# Design review: antibody Fv variants against a Nocardia acyl carrier protein

Target, the acyl carrier protein from Nocardia: MTERFTIQTLREILGEHVGVDIAPGELAAADRLTMEELGVDSLAVFEIQSVVQGDFGVTLPAALLEMTGAQVVRYVDRYVNGEAA

Starting Fv, numbered sequentially along each chain: VH: QVQLQQSGPRLVRPSQTLSLTCAISGDSVNTLGNAWSWIRQSPSRGLEWLGRTEYLGEFFNDYAVSVKSRITVNPDTSRNQFTLQLNSVTPEDTALYYCARTNGKFGGPLFDYWGQGTLVTVSS VL: QSALTQPASVSGSPGQSITISCTGTSSDIGEYDYVTWYQQHPDKAPKVLLYYVDERPSGVSSRFSGSKSGNTASLTISGLQAEDQADYHCSSEDDNGAVVFGGGTKLTVL

Computed backbone of the complex, before any changes:
Amino acid sequence: MTERFTIQTLREILGEHVGVDIAPGELAAADRLTMEELGVDSLAVFEIQSVVQGDFGVTLPAALLEMTGAQVVRYVDRYVNGEAA
Amino acid sequence: QVQLQQSGPRLVRPSQTLSLTCAISGDSVNTLGNAWSWIRQSPSRGLEWLGRTEYLGEFFNDYAVSVKSRITVNPDTSRNQFTLQLNSVTPEDTALYYCARTNGKFGGPLFDYWGQGTLVTVSS
Amino acid sequence: QSALTQPASVSGSPGQSITISCTGTSSDIGEYDYVTWYQQHPDKAPKVLLYYVDERPSGVSSRFSGSKSGNTASLTISGLQAEDQADYHCSSEDDNGAVVFGGGTKLTVL
């Protein structure tokens, strides 16, 4: 399985599961803003972690709220598709 | 203030291994999300990204296709540094070598801190 | 992996505006907003001028601006000054996460 986790994937999760809507032209903002700055709260963290674990088999870190969209994307994509050193 | 200090030999003979070290201060090689790259520069090819090591709970390495068969980038958490090994060098590997940090808080590679550069000549 | 295309050199007079292009493909510049521009003076490491196409780090003059259209990114320097004489490099990321650089542009201020 070569499914990629991208900033678009994160946008879809935020919209579908958290109710955070990011317009397609605003994807750069999602890259550089933290989950908290995008409007994710403590309860939404559990939902995001559950979806990502279920769909990609990756456990997101406890500090998810402080991670930018870019960091989340890289974290998930690397553990799904990267080679360990 | 993050600083990257390079060390290593300036002259390497053809067929040998080029080894360079980048010592980090003001940050840790295993800071979550940051990546540590080697980039070289020559008049004929300009800036050329060679590879990186990235810490995401464990280290992940990526290498440019052009050197993938000959390169290793190794993190060293105990000395807070990372190294380049480029095997089987030729005169075409003569270049100014830089280490650089990728700021992992942003999408794409953003090289915000660079080492001072090491000019390596590959010649007999 | 492919290199990004920049003009080899550009020139301008003090006070003029100049633009440096950086052309890639739909798989790098066209798809992602990860364009980063660097200024490099002789015997110095490159320094970030712009990232995310048009964002300026703290301490970078507002005379430097960026844009992107299709597969081409552009760096514009307004109010050209002698200290702007340097090499300018663009970069992006391709679909495999590899970093690609342009060939560099030497700016001469006459």

Every structure and binding outcome here was computed rather than measured.

## Round 1: heavy L56H + heavy K105F

Heavy L56H + heavy K105F left predicted binding about the same. In CDR-H2, histidine lay against target R74, Y75 and R78 as leucine had, and kept the backbone hydrogen bond to target Y79. In CDR-H3, phenylalanine retained the backbone hydrogen bond to target T68 and added packing there. Target R74 lost two backbone partners in that loop but gained a salt bridge with light E93. Neither replacement was kept.

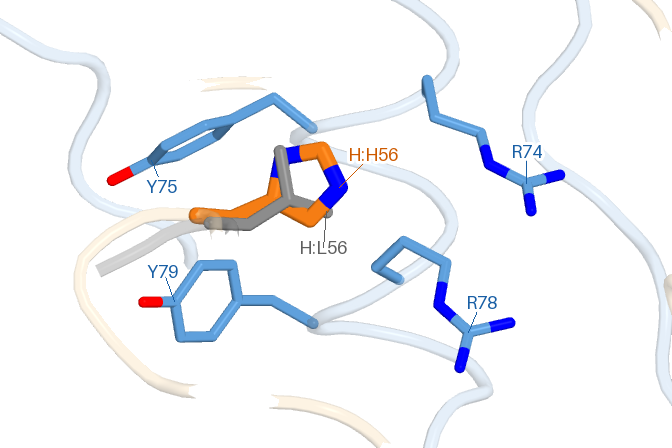
Heavy L56H, with the old side chain gray, the new one orange, and target R74, Y75, R78 and Y79 blue. Each close-up shows one of several predicted models, with close polar atoms joined by dashes; only those that persist from model to model count as bonds in the text.

## Round 2: heavy K105L

In the model, heavy K105L appeared to make the Fv worse at binding. The lysine had held target T68 through its backbone, but the variant could not be placed reliably on the target, so contacts could not explain the loss. Lysine stayed.

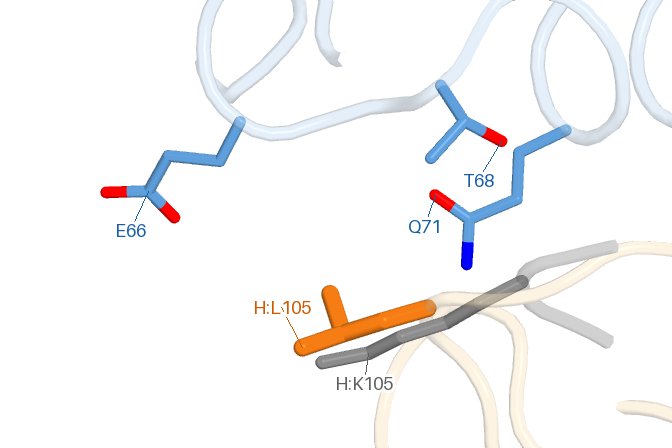
Heavy K105L with target E66, T68 and Q71.

## Round 3: heavy G33Y + light Y34G

Heavy G33Y + light Y34G left predicted affinity essentially as it was. The CDR-H1 glycine had only grazed target R74, whereas tyrosine rested against target M67 and Q71. In CDR-L1, removing the ring ended a marginal contact with target D31. Heavy G104 and F106 also lost their backbone hydrogen bonds to target R74, which may have offset the new packing. The pair was set aside.

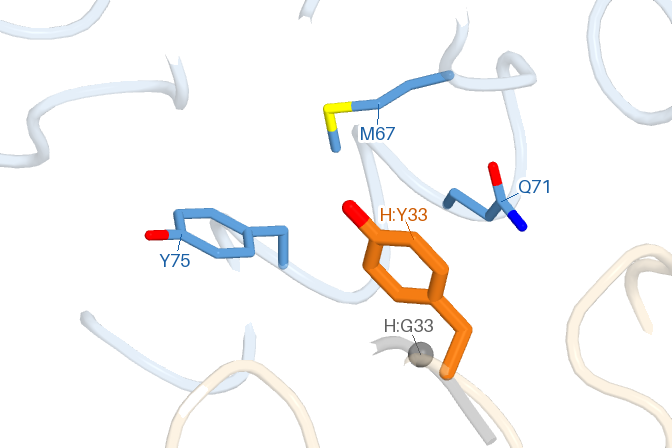
Heavy G33Y with target M67, Q71 and Y75.

## Round 4: light Y52F

With light Y52F, computed binding held roughly steady. This CDR-L2 tyrosine had lain against target D31 and R32. Without its hydroxyl, the ring met target I7, L27 and A28, a nonpolar patch suited to phenylalanine. Light Y32 gained packing on target R4 and T6, while the heavy chain lost some contacts with target R74 and R78. The trade appeared even, and tyrosine stayed.

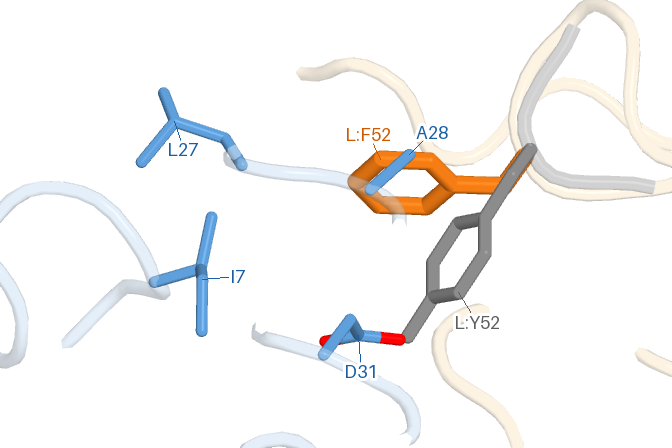
Light Y52F with target I7, L27, A28 and D31, the old binder superimposed on the new pose.

## Round 5: heavy F60L

Heavy F60L made little difference to predicted binding. The CDR-H2 phenylalanine had covered target R78, Y79, G82, E83 and A84, while the smaller leucine reached only the first two. This suggested that hydrophobic contact with the helix mattered more than coverage of the tail beyond it. The replacement was not kept.

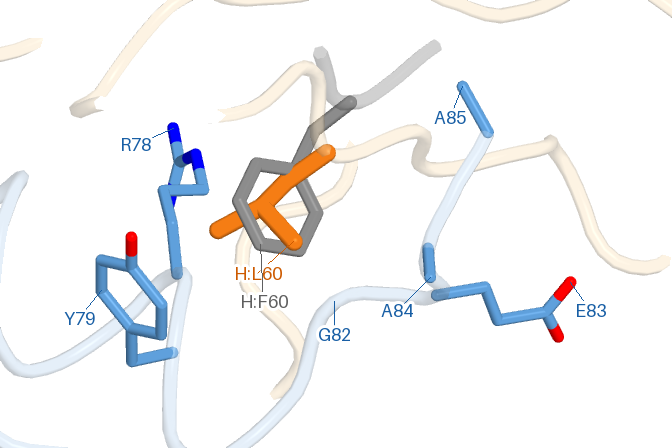
Heavy F60L with target R78, Y79 and G82 through A85.

## Round 6: heavy E54Y + light Y52D

In the model, heavy E54Y + light Y52D left the Fv far worse at binding. Heavy E54 in CDR-H2 had formed salt bridges with target R74 and R78, which neutral tyrosine could not replace. Light Y52D put an acid where the ring had touched another acid, target D31. Either could have hurt, but neither was tested alone, and the variant had no reliable structure on the target. Both were dropped.

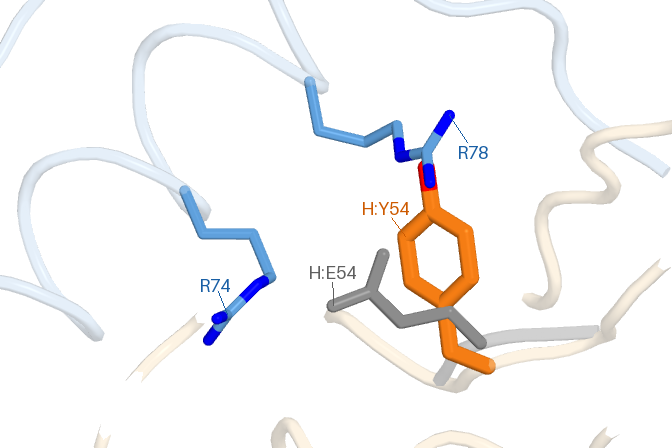
Heavy E54Y with target R74 and R78, the variant superimposed on the earlier design's pose.

## Round 7: heavy E58K

Heavy E58K improved predicted affinity. The CDR-H2 glutamate had rested against target Y79. Lysine kept that contact and reached target A84, although heavy F60 lost touch with target E83. No new salt bridge appeared, so the benefit may have come from removing a negative charge near the target's acidic C-terminal tail. This variant became the best design so far.

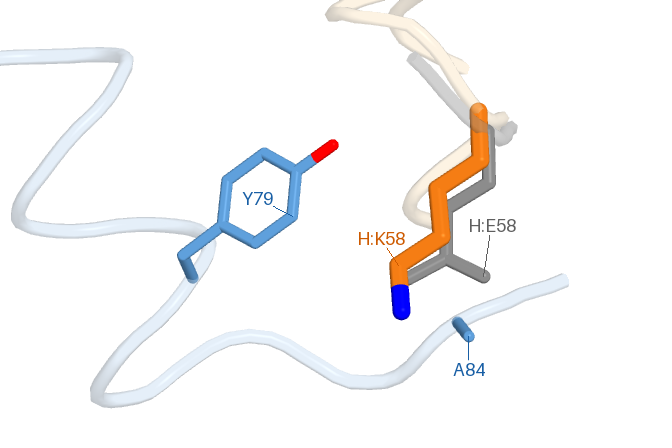
Heavy E58K with target Y79 and A84.

## Round 8: heavy F59M

When heavy F59M was added, modelled binding stayed about level. Both residues made the same backbone-to-backbone hydrogen bond from CDR-H2 to target A85. Such a bond needs no particular side chain, which probably explained the tolerance. Phenylalanine was retained.

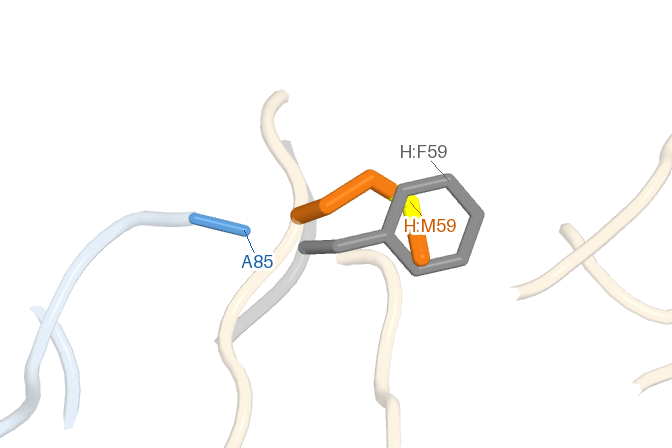
Heavy F59M with target A85.

## Round 9: light G97Y

Next came light G97Y, which improved predicted binding. The CDR-L3 glycine had scarcely reached target R4. Tyrosine packed against target R4, D77, R78 and N81, and hydrogen-bonded to both the side chain and backbone of that aspartate. A neutral ring with a polar tip seemed well matched to this patch of mixed charge, since it could lie along arginines while bonding to an acid.

Elsewhere, light Y32 gained a hydrogen bond to target R4 and light E93 a salt bridge with target R74, while light Y52 lost its packing on target R32. The replacement joined heavy E58K in the best design so far.

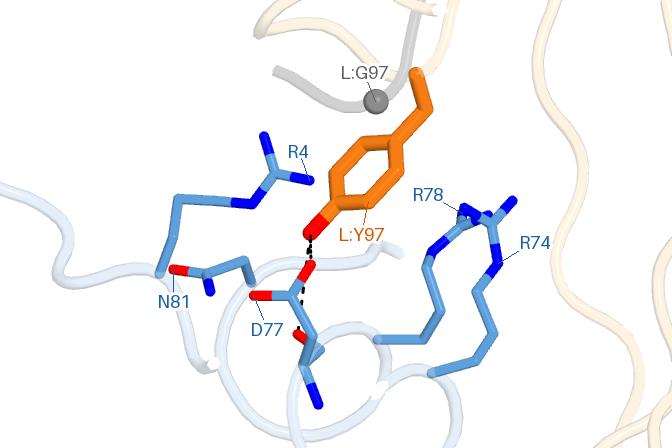
Light G97Y with target R4, R74, D77, R78 and N81.

## Round 10: heavy F60E + heavy K105H

Heavy F60E + heavy K105H left the Fv a far poorer binder in the model. Glutamate only skimmed the target surface that phenylalanine had covered. Nearby, heavy L56 lost its backbone hydrogen bond to target Y79, and heavy K58 came away from target Y79 and A84. In CDR-H3, histidine touched target T68 but lacked the earlier backbone hydrogen bond. The losses suggested a loosened CDR-H2, although the two effects could not be separated. Both replacements were dropped.

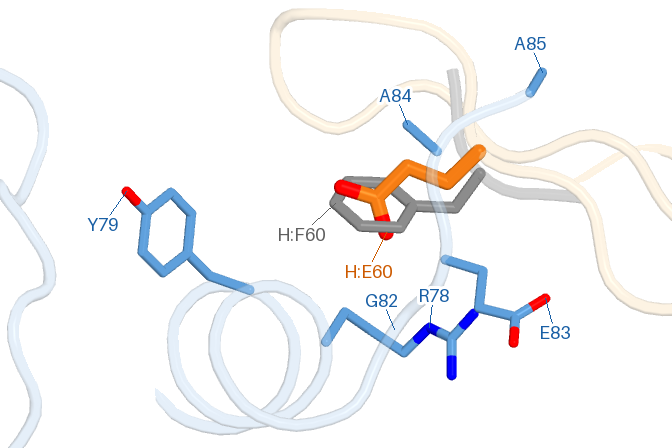
Heavy F60E with target R78, Y79 and G82 through A85.

## Round 11: heavy K58Q

Heavy K58Q left expected affinity about where it was. Glutamine kept the contact with target Y79 and gave up the one with target A84. That a neutral residue did about as well supported the inference that losing the glutamate had mattered more than gaining a positive charge. Lysine was carried forward.

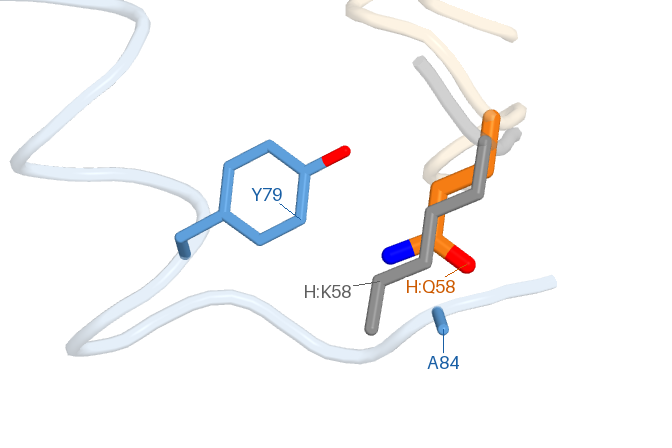
Heavy K58Q with target Y79 and A84.

## Round 12: light Y97E

With light Y97E, predicted binding became looser. The tyrosine's packing and hydrogen bonds gave way to salt bridges with target R4, R74 and R78, but the new carboxylate also sat close to target D77. Light D95 lost its backbone hydrogen bond to target R4 as well. The salt bridges apparently did not repay the lost ring and the repulsion, and tyrosine stayed.

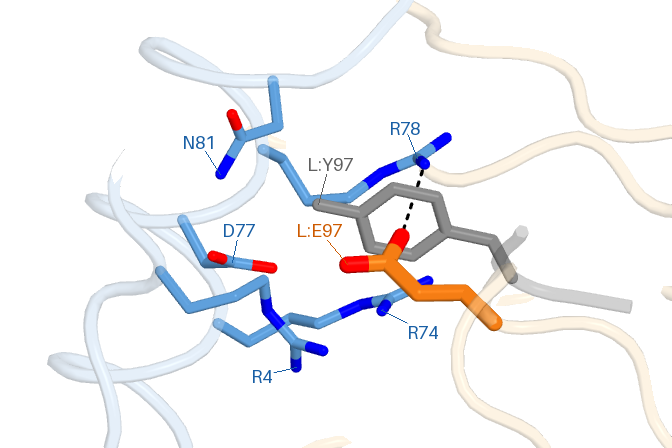
Light Y97E with target R4, R74, D77, R78 and N81.

## Round 13: heavy L56V + heavy K58I

Heavy L56V + heavy K58I worsened computed binding. Valine preserved the leucine's contacts with target Y75, R78 and Y79 and added packing on the last. Isoleucine held target Y79 but not A84, a loss that had been tolerated with glutamine. The contacts therefore did not explain the result, though two beta-branched residues might have strained CDR-H2. Neither was kept.

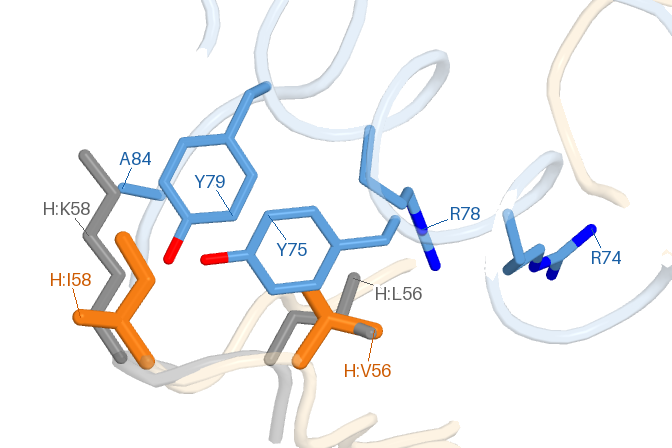
Heavy L56V + heavy K58I with target R74, Y75, R78, Y79 and A84.

## Round 14: heavy K105L

Heavy K105L, now made alongside the retained heavy E58K + light G97Y, again left the Fv worse at binding in the model. Leucine only brushed target T68 and Q71, and the backbone hydrogen bond to that threonine was gone, as was the bond from light Y32 to target R4. Phenylalanine had preserved the backbone bond in round 1, so loop positioning seemed a likelier cause than lost charge alone. Lysine stayed.

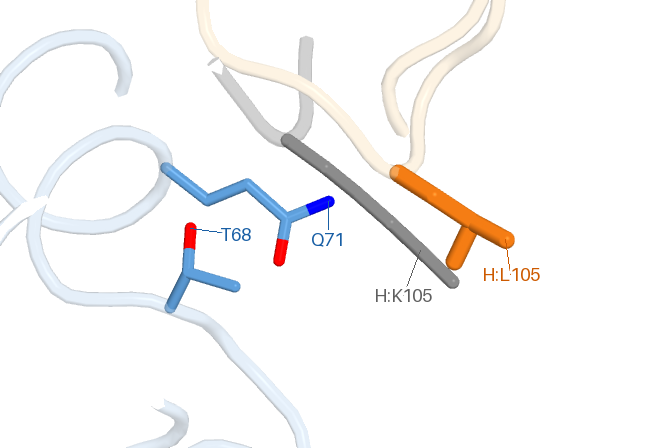
Heavy K105L with target T68 and Q71.

## Round 15: heavy G57W

Heavy G57W weakened predicted affinity. The CDR-H2 glycine had made only glancing contact with target Y79, and tryptophan added packing against target P61 and Y75. However, heavy N61 left target A85, and light Y97 lost both its contact with target N81 and its bond to the backbone of target D77. The bulky ring may have shifted the fit, or the loop may have needed glycine's flexibility. Glycine was retained.

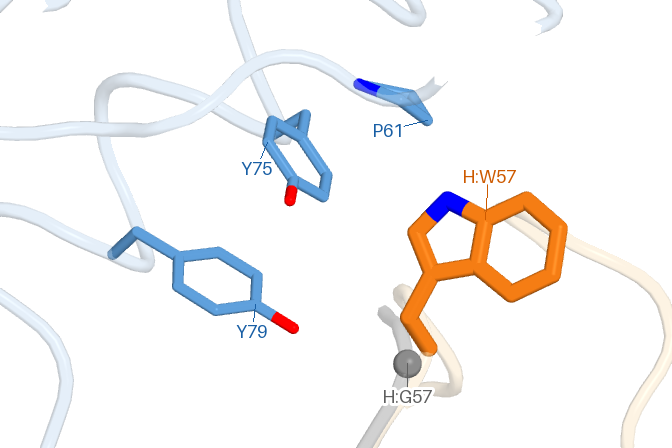
Heavy G57W with target P61, Y75 and Y79.

## Round 16: light Y52Q + light D95W

With light Y52Q + light D95W, modelled binding became tighter. The CDR-L2 tyrosine had touched target A28 and D31 and hydrogen-bonded to the latter. Glutamine, whose amide can both donate and accept, bonded to target D31 and R32 and lay against the arginine. Around it, light Y34 gained packing and a hydrogen bond with target D31, and heavy F106 gained contact with target R32.

In CDR-L3, tryptophan simply kept the aspartate's backbone hydrogen bond to target R4. The visible gains clustered near the glutamine, but neither replacement was tested alone, so the credit belonged to the pair. Both entered the best design so far.

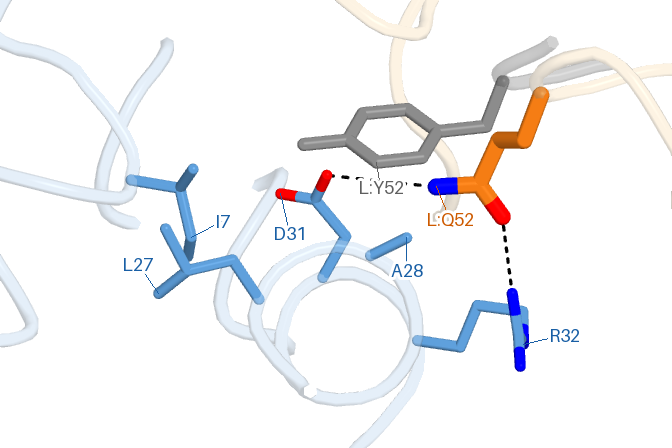
Light Y52Q with target I7, L27, A28, D31 and R32.

## Round 17: light Y97K

Light Y97K made predicted binding far worse. Tyrosine had lain against target R4 and R78 and hydrogen-bonded to target D77. Lysine formed a salt bridge with that aspartate, but lost the packing and brought a positive charge close to target R74. As with glutamate, a charged side chain found both a partner and a like charge, which probably made it a poor substitute for the ring. Tyrosine stayed.

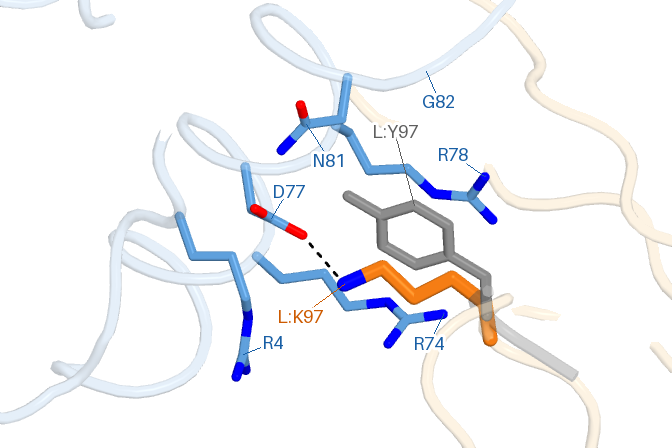
Light Y97K with target R4, R74, D77, R78, N81 and G82.

## The best design and what the predictions favored

The best design overall came from round 16 and carried heavy E58K + light Y52Q + light D95W + light G97Y. Its predicted binding was far better than that of the starting Fv, and its interface was modelled with confidence.

Final Fv: VH: QVQLQQSGPRLVRPSQTLSLTCAISGDSVNTLGNAWSWIRQSPSRGLEWLGRTEYLGKFFNDYAVSVKSRITVNPDTSRNQFTLQLNSVTPEDTALYYCARTNGKFGGPLFDYWGQGTLVTVSS VL: QSALTQPASVSGSPGQSITISCTGTSSDIGEYDYVTWYQQHPDKAPKVLLYQVDERPSGVSSRFSGSKSGNTASLTISGLQAEDQADYHCSSEDWNYAVVFGGGTKLTVL

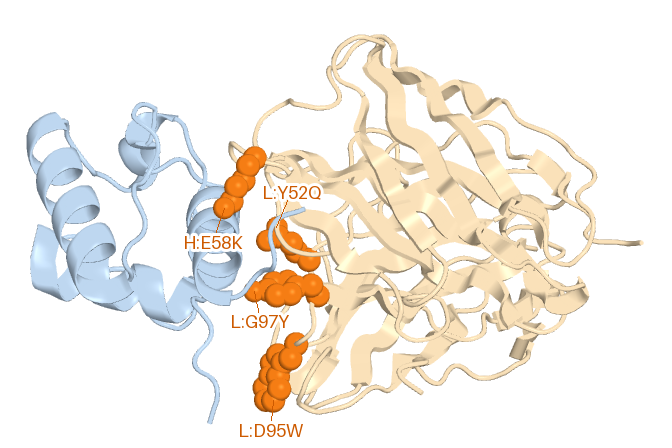
The whole final complex, with the target pale blue, the binder pale orange and the side chains that differ from the start as orange spheres.

The predictions favored a binder centered on the target helix bearing R74, Y75, D77, R78 and Y79. Acids at heavy 54, heavy 62 and light 93 paired with its arginines, although none was varied alone. Leucine at heavy 56 and a hydrophobic residue at heavy 60, either phenylalanine or leucine, covered the helix. Heavy 58 favored lysine over glutamate, with glutamine about equal to lysine. The clearest preference was for tyrosine at light 97, between target R4, D77 and R78.

At target D31 and R32, the favored arrangement combined hydrogen bonds from light Q52 and Y34, a salt bridge from light E55 and packing from heavy F106. The glutamine was supported only in combination with light W95. Heavy 105 fared best in designs that preserved its backbone bond to target T68.

The predictions argued against either charge at light 97, leucine at heavy 105 and tryptophan at heavy 57. They also disfavored the paired replacements that removed the acid at heavy 54, put an acid at heavy 60, or placed beta-branched residues at both heavy 56 and 58. Extra salt bridges or packing were not enough when they came with a like charge nearby or unsettled the existing fit.